# Fitting a minibinder to an amidotransferase domain

How does a small protein cover a surface that mixes oily patches with charged side chains? Burying nonpolar groups is usually favorable, but polar groups stripped of water need new partners. That is the problem posed by a mostly helical site on our target, an Asn/Gln amidotransferase domain-containing protein from Wolfiporia cocos.

Here is the target: MDIDAGRDVGAEGAVAYFDRVAAGREPKAVVNWITHELLGQLAKRRETFADNVISVAQMGELVDLMQARRITGTAGKTILRHMLDTRTSDPPSMIAEQLALFSAQSGGDALGAWCAEAVAALPDEADAVRRGNVKVVDKIVGRVMQISRGTADARAARDALLKMLQ

And here is our starting binder, 69 residues in three helices: SELEEFREKLREAMERFDAIYFRYAELEEAGDEKALEKYQKRVQELHDKYIAAEDLEGGLEKFLEEVGQ

Modelled complex:
């Protein structure tokens, strides 16, 4: 009835997009990402949801990479902006590779090496953790983040360091 | 259902989001470049305050509410 109520067209388009992205995924994570990050960026850019160039496949893979901790939330925001800025159809995994945004995975060779280097650089802190002062581990995590230039998953680094130093 | 609650959250967000675009269009049609620049700057500032910040609980609602003022 109300032809000028564009929100019905836009809202149902966004709901259809949400349903497709959320298929096989955690819908709370998907709806929060769409409403907080995507809509925020579109509003800032003076774009409507119809202008959204990010495909269902791209958004789904972006959420998957973050849920699997392959990228950090900060990296996810960077990839989102890149897709909006360049209008590329490249998958987020390709963009993450191109921009060197993949996090170290728990138990991976790179994460293990960074943690070992950080421990060697902070022997007093490592000894304190071994003696049970576990909150000191956060200083060693900070060193891992420096060594990895921010690509390490801080939670995974913390877990790996605690395991190493028991 | 919980899924329908998420859909309704998205519908409500979209209503307010679309109002931002209509405000841009209204100012552009009026030809008031100073008001348009001021509004765009306000949208950017509120985005930085409520959306770009960590801990997004309630941030979107506040962003949309204040942009609509």
């Amino acid at each position: 009835m109300d032809i000028d109520a564009g929100r019905d067209v836009g809202a149902e388009g966004a709901v259809a997009y949400f349903d497709r992205v959320a298929a096989g995924r955690e819908p709370k994570a998907v709806v929060n990402w769409i409403t907080h990050e995507l809509l925020g960026q579109l509003a800032k850019r003076r774009e409507t949801f119809a202008d959204n160039v990010i495909s269902v496949a791209q958004m789904g893979e972006l959420v998957d990479l973050m849920q699997a901790r392959r990228i950090t939330g900060t990296a996810g925001k960077t990839i989102l902006r890149h897709m909006l800025d360049t209008r590329t159809s490249d998958p987020p995994s390709m963009i993450a590779e191109q921009l060197a945004l993949f996090s170290a995975q728990s138990g991976g060779d790179a994460l293990g090496a960074w943690c070992a280097e950080a421990v060697a650089a902070l022997p007093d802190e490592a000894d304190a953790v071994r003696r049970g002062n576990v909150k000191v581990v956060d200083k060693i995590v900070g060193r891992v983040m420096q060594i990895s230039r921010g690509t390490a998953d801080a939670r995974a680094a913390r877990d790996a360091l605690l395991k190493m130093l028991q | 259902s919980e899924l329908e609650e998420f859909r309704e959250k998205l519908r409500e967000a979209m209503e307010r989001f679309d109002a931002i675009y209509f405000r841009y269009a209204e100012l552009e049609e009026a030809g008031d470049e100073k008001a348009l620049e001021k509004y765009q700057k306000r949208v950017q500032e509120l985005h930085d305050k409520y959306i770009a910040a960590e801990d997004l609980e309630g941030g979107l609602e506040k962003f949309l509410e204040e942009v609509g003022q």

Every structure and every verdict on affinity here comes from prediction, with nothing measured. We compare each candidate with the reference, meaning the best design so far.

## Glu28Met

We begin in the binder's first helix with Glu28Met, and predicted affinity stays about level. Glutamate forms a salt bridge with target Arg46, which methionine only grazes. Binder Gln40 gains a hydrogen bond to that arginine, perhaps compensating. We keep the glutamate.

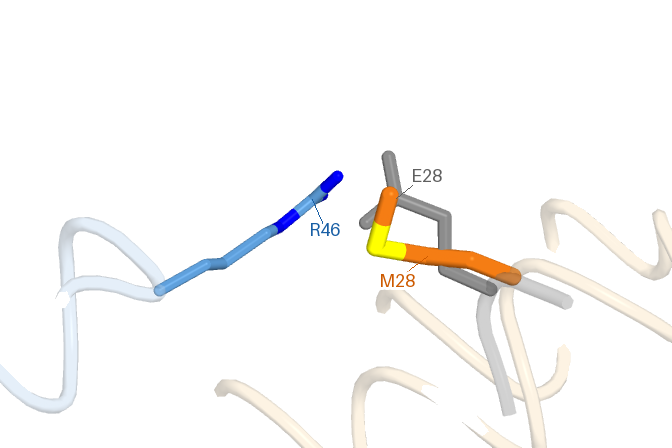
Glu28Met beside target Arg46, with the old side chain gray, the new one orange and target residues blue. Throughout, dashed lines are the polar contacts of just the one model drawn; the discussion ignores those that don't recur across predictions.

## Arg11Lys

Arg11Lys, on the same helix, leaves the modelled interaction much as it was. Lysine gives up the salt bridge to target Glu12, but still rests against target Val15 and adds Ala11. That bridge appears dispensable, and the reference stands.

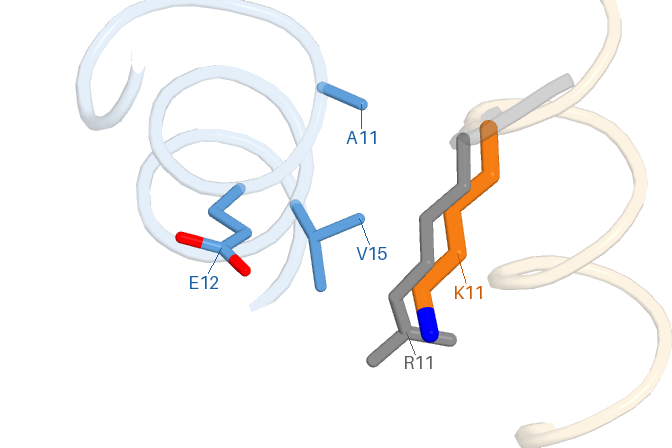
Arg11Lys with target Ala11, Glu12 and Val15.

## Leu10Pro

With Leu10Pro, predicted affinity is far lower. The leucine nestles against target Ala14, Val15 and Phe18, whereas the proline candidate cannot be placed reliably. Proline lacks the backbone hydrogen that a helix uses for bonding, so it probably disturbs the first helix as well as the packing.

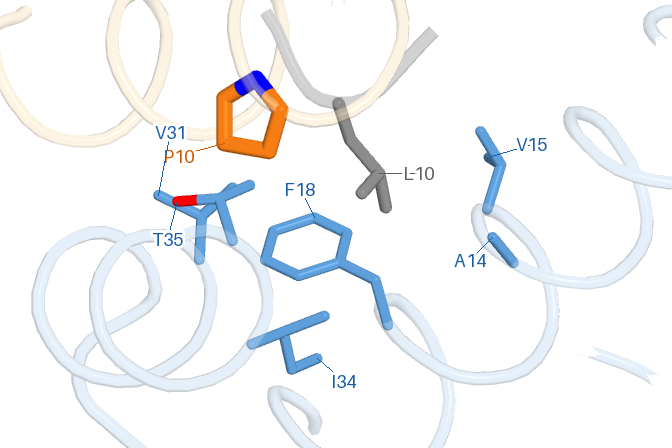
Leu10Pro laid onto the reference pose, near target Ala14, Val15 and Phe18.

## Leu10Ile

Now take Leu10Ile, which is predicted to bind about as tightly as the reference. Isoleucine keeps leucine's partners and also reaches target Val31 and Ile34. Touching more residues does not necessarily mean fitting better, and leucine stays.

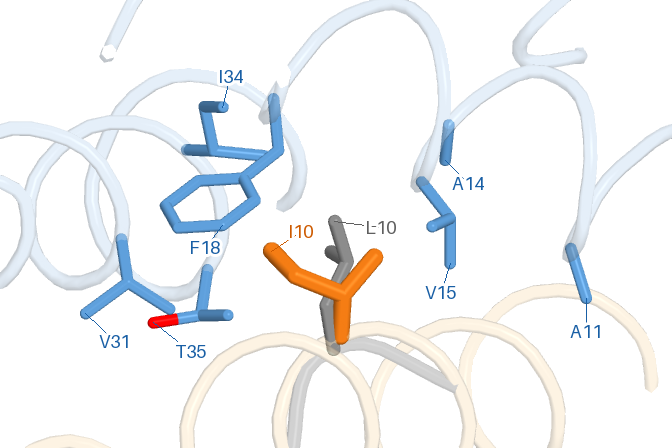
Leu10Ile among target Ala14, Val15, Phe18, Val31 and Ile34.

## Glu15Leu and Tyr21Phe

Together, Glu15Leu and Tyr21Phe make little difference to predicted affinity. Binder position 15 has no lasting target contact either way. At position 21, tyrosine lies against target Thr48, and phenylalanine adds Arg46 and Glu47, while binder Ile20 loses target Ala43. Either ring seems acceptable, though neither change is kept.

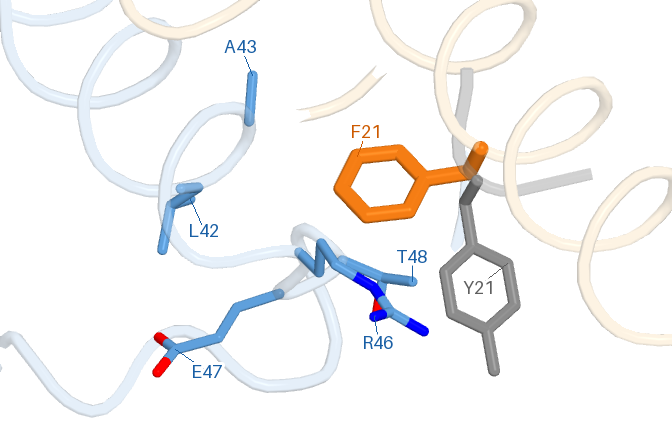
Tyr21Phe near target Arg46, Glu47 and Thr48.

## Phe6Ile and Val43Leu

When Phe6Ile comes with Val43Leu, the modelled interaction gets weaker. The binder's ring spans target Phe18, Pro27, Lys28 and Val31; isoleucine misses Lys28. On the second helix, Leu43 loses valine's faint touch on target Ala43 and Lys44. The hydrogen bond from binder Lys9 to target Asn32 also goes. Either change could be responsible.

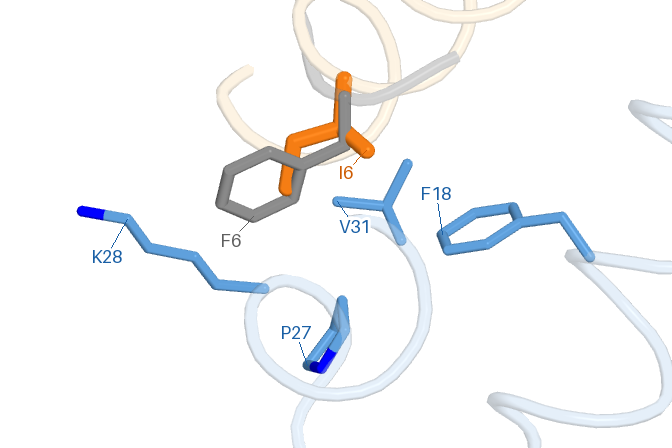
Phe6Ile against target Phe18, Pro27, Lys28 and Val31.

## Leu10Arg and Arg11Lys

The candidate carrying Leu10Arg and Arg11Lys is predicted to bind far more weakly. No trustworthy arrangement of the complex emerges. Since Arg11Lys alone is neutral, suspicion falls on binder Arg10, which would push a charge into the nonpolar patch around target Val15 and Phe18.

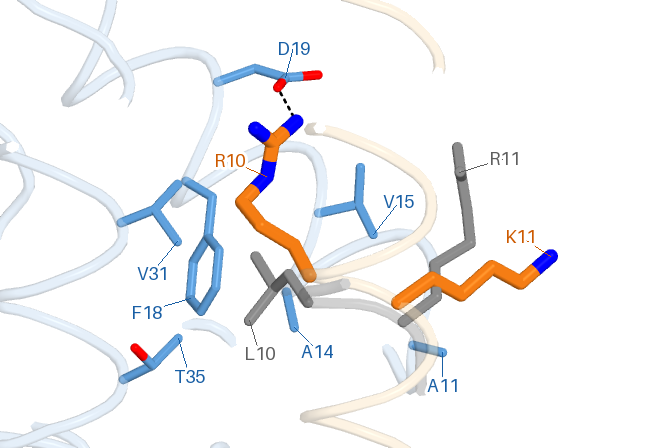
Leu10Arg and Arg11Lys near target Ala14, Val15, Phe18 and Asp19.

## Ala13Ser and Glu15Asp

Predicted affinity holds steady with Ala13Ser and Glu15Asp. Alanine sits against target Thr35, while the more polar serine only brushes Thr35 and Leu39. Binder position 15 still has no regular partner, and binder Phe6 loses target Phe18. These losses seem tolerable, but we adopt neither change.

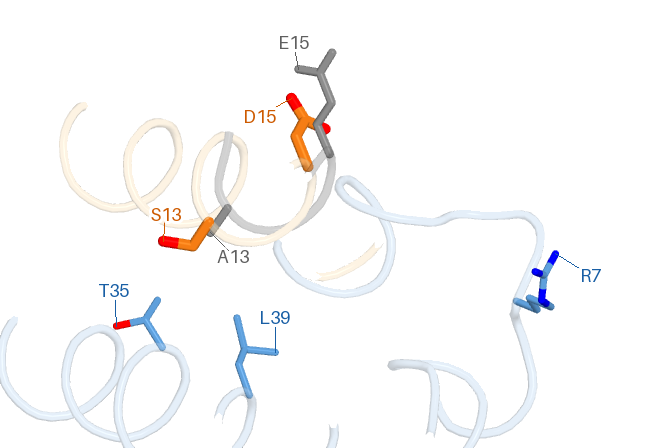
Ala13Ser and Glu15Asp with target Arg7, Thr35 and Leu39.

## Glu15Ala

Glu15Ala has no appreciable effect on the modelled interaction. Neither side chain engages the target consistently, although binder Phe6 again slips off target Phe18. Position 15 looks permissive, and our reference is still the starting design.

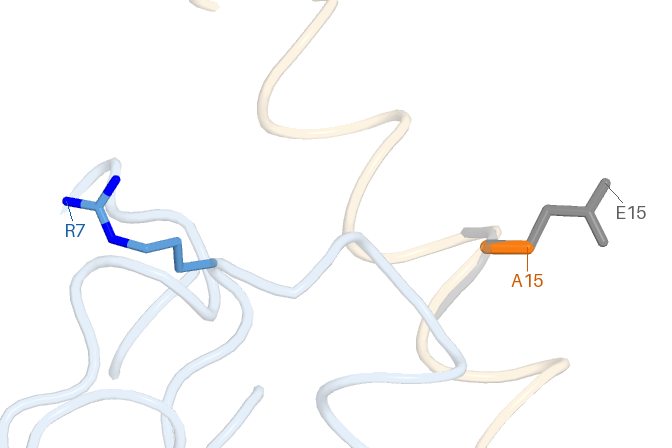
Glu15Ala with the target's Arg7.

## Tyr24Leu

Farther along the first helix, Tyr24Leu lowers predicted affinity. Tyrosine leans on target Arg46, while leucine finds no stable partner. Binder Ile20, Gln40 and His47 also lose their packing against target Ala43, Arg46 and Gly40, respectively. The tyrosine may help seat this whole end of the interface.

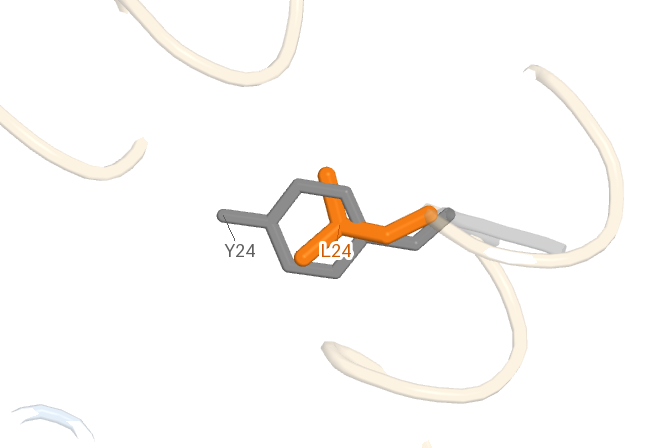
Tyr24Leu, with the old binder laid onto the new pose and no target residue near enough to draw.

## Asp55Phe

In the loop after the second helix we meet Asp55Phe, and the modelled interaction gets stronger. Neither residue makes a steady target contact in this comparison, so the contacts do not explain the gain. Removing a charge or altering the loop's shape might contribute. This candidate becomes the reference.

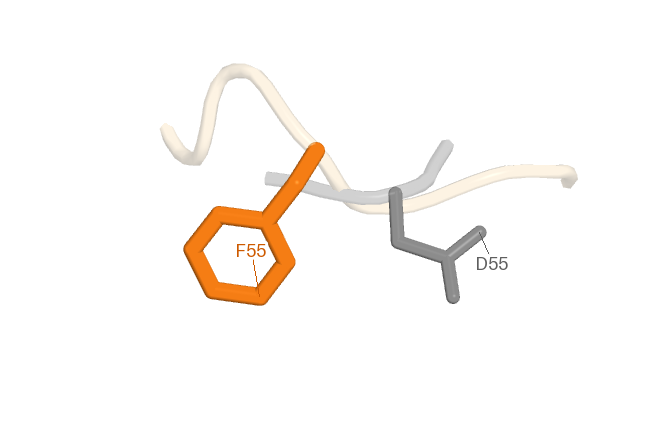
Asp55Phe, with no target residue close enough to show.

## Leu10Ile with Phe55 in place

We return to Leu10Ile on the new reference, and predicted affinity is lower. Isoleucine again adds target Val31 and Ile34, and binder Tyr24 gains a hydrogen bond to the backbone of target Ala43. Those contacts leave the decline unexplained. A change that is neutral in one background can evidently cost something in another.

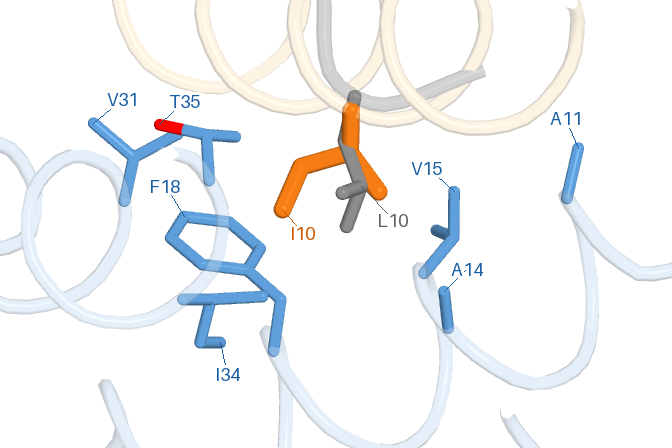
Leu10Ile surrounded by target Ala14, Val15, Phe18, Val31 and Ile34.

## Leu3Phe

Near the binder's amino terminus, Leu3Phe weakens the modelled interaction. The ring retains target Phe18 and Pro27 and adds Ala22, so no lost contact accounts for this. Perhaps the smaller, more flexible leucine fits this edge more comfortably. It stays.

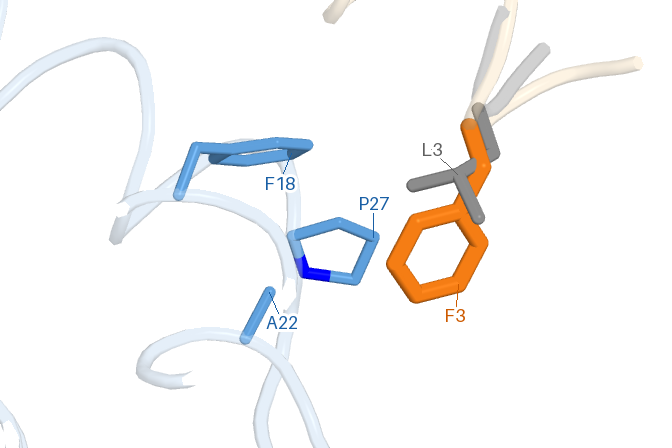
Leu3Phe beside target Phe18, Ala22 and Pro27.

## Phe17Tyr and Gln44Asn

With Phe17Tyr and Gln44Asn, the binder is predicted to bind more tightly. Its Phe17 contacts target Leu39, Leu42, Ala43, Thr48 and Phe49. Tyrosine instead lies over Leu39, Gly40 and Ala43 and hydrogen bonds to the backbone of target Thr35. Binder position 44 touches target Lys44 before and after.

Nearby, binder Tyr24 gains a hydrogen bond to the backbone of target Ala43, and binder Gln40 trades packing on target Arg46 for a hydrogen bond. Binder Val43 replaces Ile20 and Phe63 against target Ala43. The new polar bonds plausibly help, but we cannot credit either change alone. Both enter the reference.

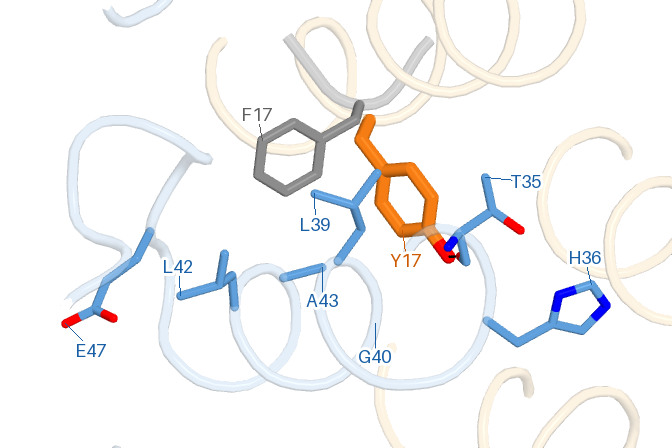
Phe17Tyr among target Thr35, Leu39, Gly40 and Ala43.

## Ala52Arg

Back in the loop, Ala52Arg gives higher predicted affinity. Alanine's backbone hydrogen bonds to target Lys77, which arginine scarcely meets. The backbone of binder Ile51 takes over that bond, while binder Ala53 gains target Gly73 and binder Phe55 gains target Asn32. The benefit may come from resettling the loop. We carry Arg52 forward.

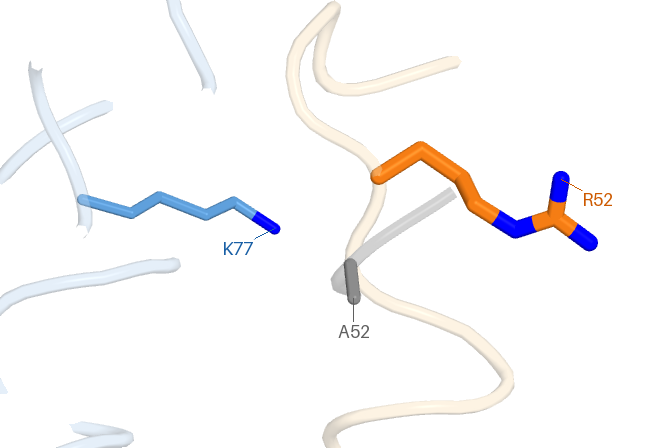
Ala52Arg next to target Lys77.

## Tyr24Phe

Tyr24Phe removes a hydroxyl, and predicted affinity falls. The ring still rests on target Arg46, but the hydrogen bond to the backbone of target Ala43 disappears. The binder's loop also loses its bond to target Lys77, and its Arg52 approaches the like charges of target Lys77 and Arg81. Recalling the leucine candidate, we infer that position 24 benefits from a ring bearing a hydroxyl.

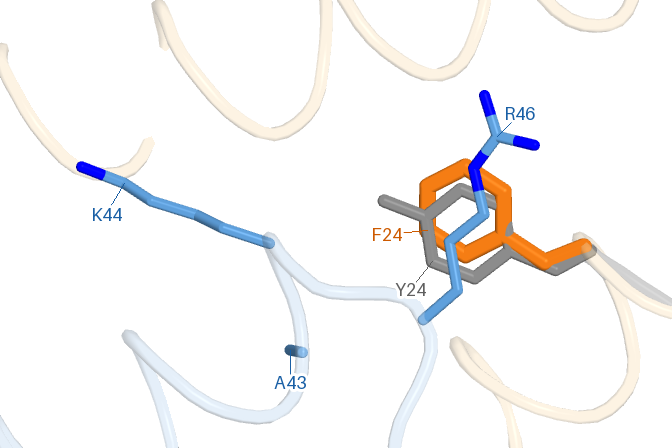
Tyr24Phe with target Ala43, Lys44 and Arg46.

## Phe6Ala

The Phe6Ala candidate is predicted to bind more weakly. Alanine keeps target Phe18, Pro27 and Val31 but, like isoleucine earlier, misses Lys28. The binder's loop also loses its bond to target Lys77 and its contact with Gly73. This single change suggests that the ring's broad reach matters, and Phe6 remains.

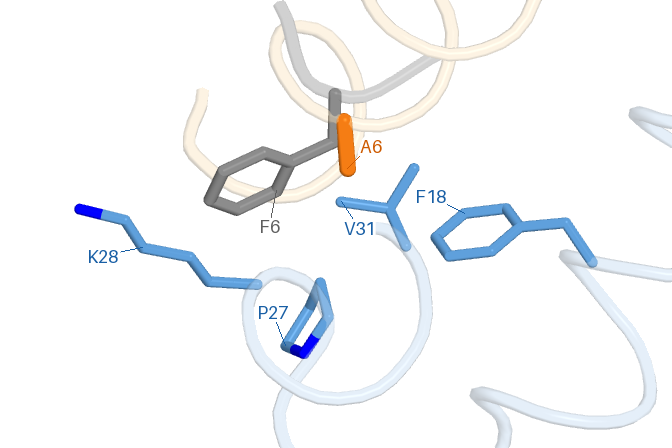
Phe6Ala facing target Phe18, Pro27, Lys28 and Val31.

## Tyr21Lys

With Tyr21Lys, the modelled interaction gets far weaker. In the current reference, tyrosine covers target Arg46, Glu47 and Thr48; lysine keeps only Thr48. Binder Phe55 also loses target Asn32 and Trp33. Since phenylalanine is tolerated in an earlier pair, the likely trouble is losing the ring, or placing a positive charge near target Arg46.

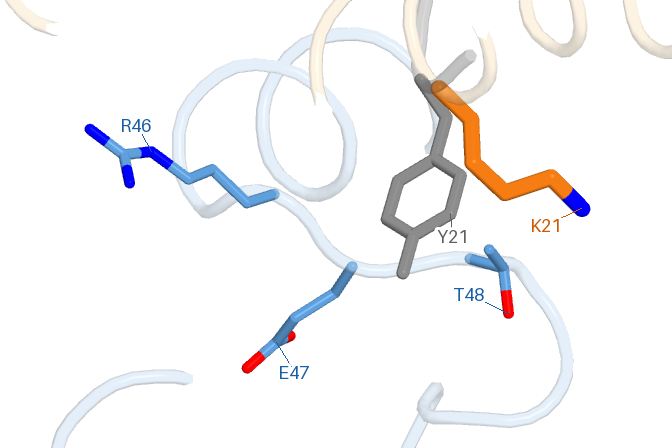
Tyr21Lys alongside target Arg46, Glu47 and Thr48.

## Asp48Glu and Phe55Asp

Combining Asp48Glu with Phe55Asp yields lower predicted affinity. Either acid at binder position 48 forms a salt bridge with target Lys44. Binder Phe55 by now lies against target Asn32, Trp33, His36 and Glu37, and aspartate loses them all, although the backbone of binder Leu56 gains a hydrogen bond to target His36. The missing ring is the likelier cause, consistent with Asp55Phe on its own.

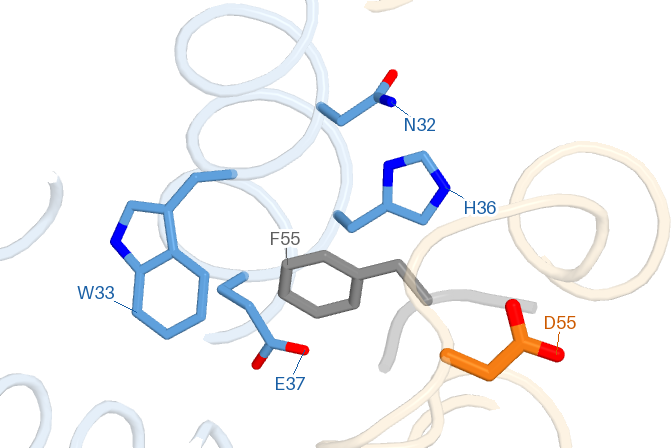
Phe55Asp with target Asn32, Trp33, His36 and Glu37.

## The resulting design

The best design carries Phe17Tyr, Gln44Asn, Ala52Arg and Asp55Phe. It is predicted to bind far more tightly than the start, and its interface is modelled with confidence.

Its sequence is: SELEEFREKLREAMERYDAIYFRYAELEEAGDEKALEKYQKRVNELHDKYIRAEFLEGGLEKFLEEVGQ

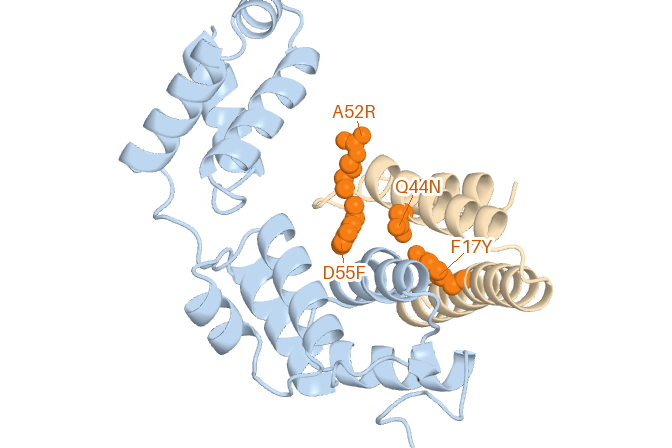
The final complex, with the target pale blue, the binder pale orange and side chains that differ from the start as orange spheres.

## What this target wants from a binder

The predictions favor a nonpolar stripe along the binder's first helix, with Leu3, Phe6 and Leu10 around target Phe18, followed by the untested Met14. Farther along, they favor an aromatic ring at binder position 21 and tyrosines that hydrogen bond to the target's backbone at 24 and 17, the latter tested only alongside Asn44. In the binder's loop they prefer phenylalanine at 55, near target Trp33 and His36, and arginine at 52, whose effect seems indirect.

Binder Arg7, Arg11, Glu28 and Asp48 supply salt bridges, though those at 11 and 28 each appear replaceable, and position 15 accepts varied side chains.

Above all, the predictions argue against proline or arginine at binder position 10 and lysine at 21. They also disfavor shrinking Phe6, putting phenylalanine at 3, stripping the hydroxyl from Tyr24 and returning aspartate to 55. Extra contacts alone do not ensure higher predicted affinity, so judge each change in the design that will carry it.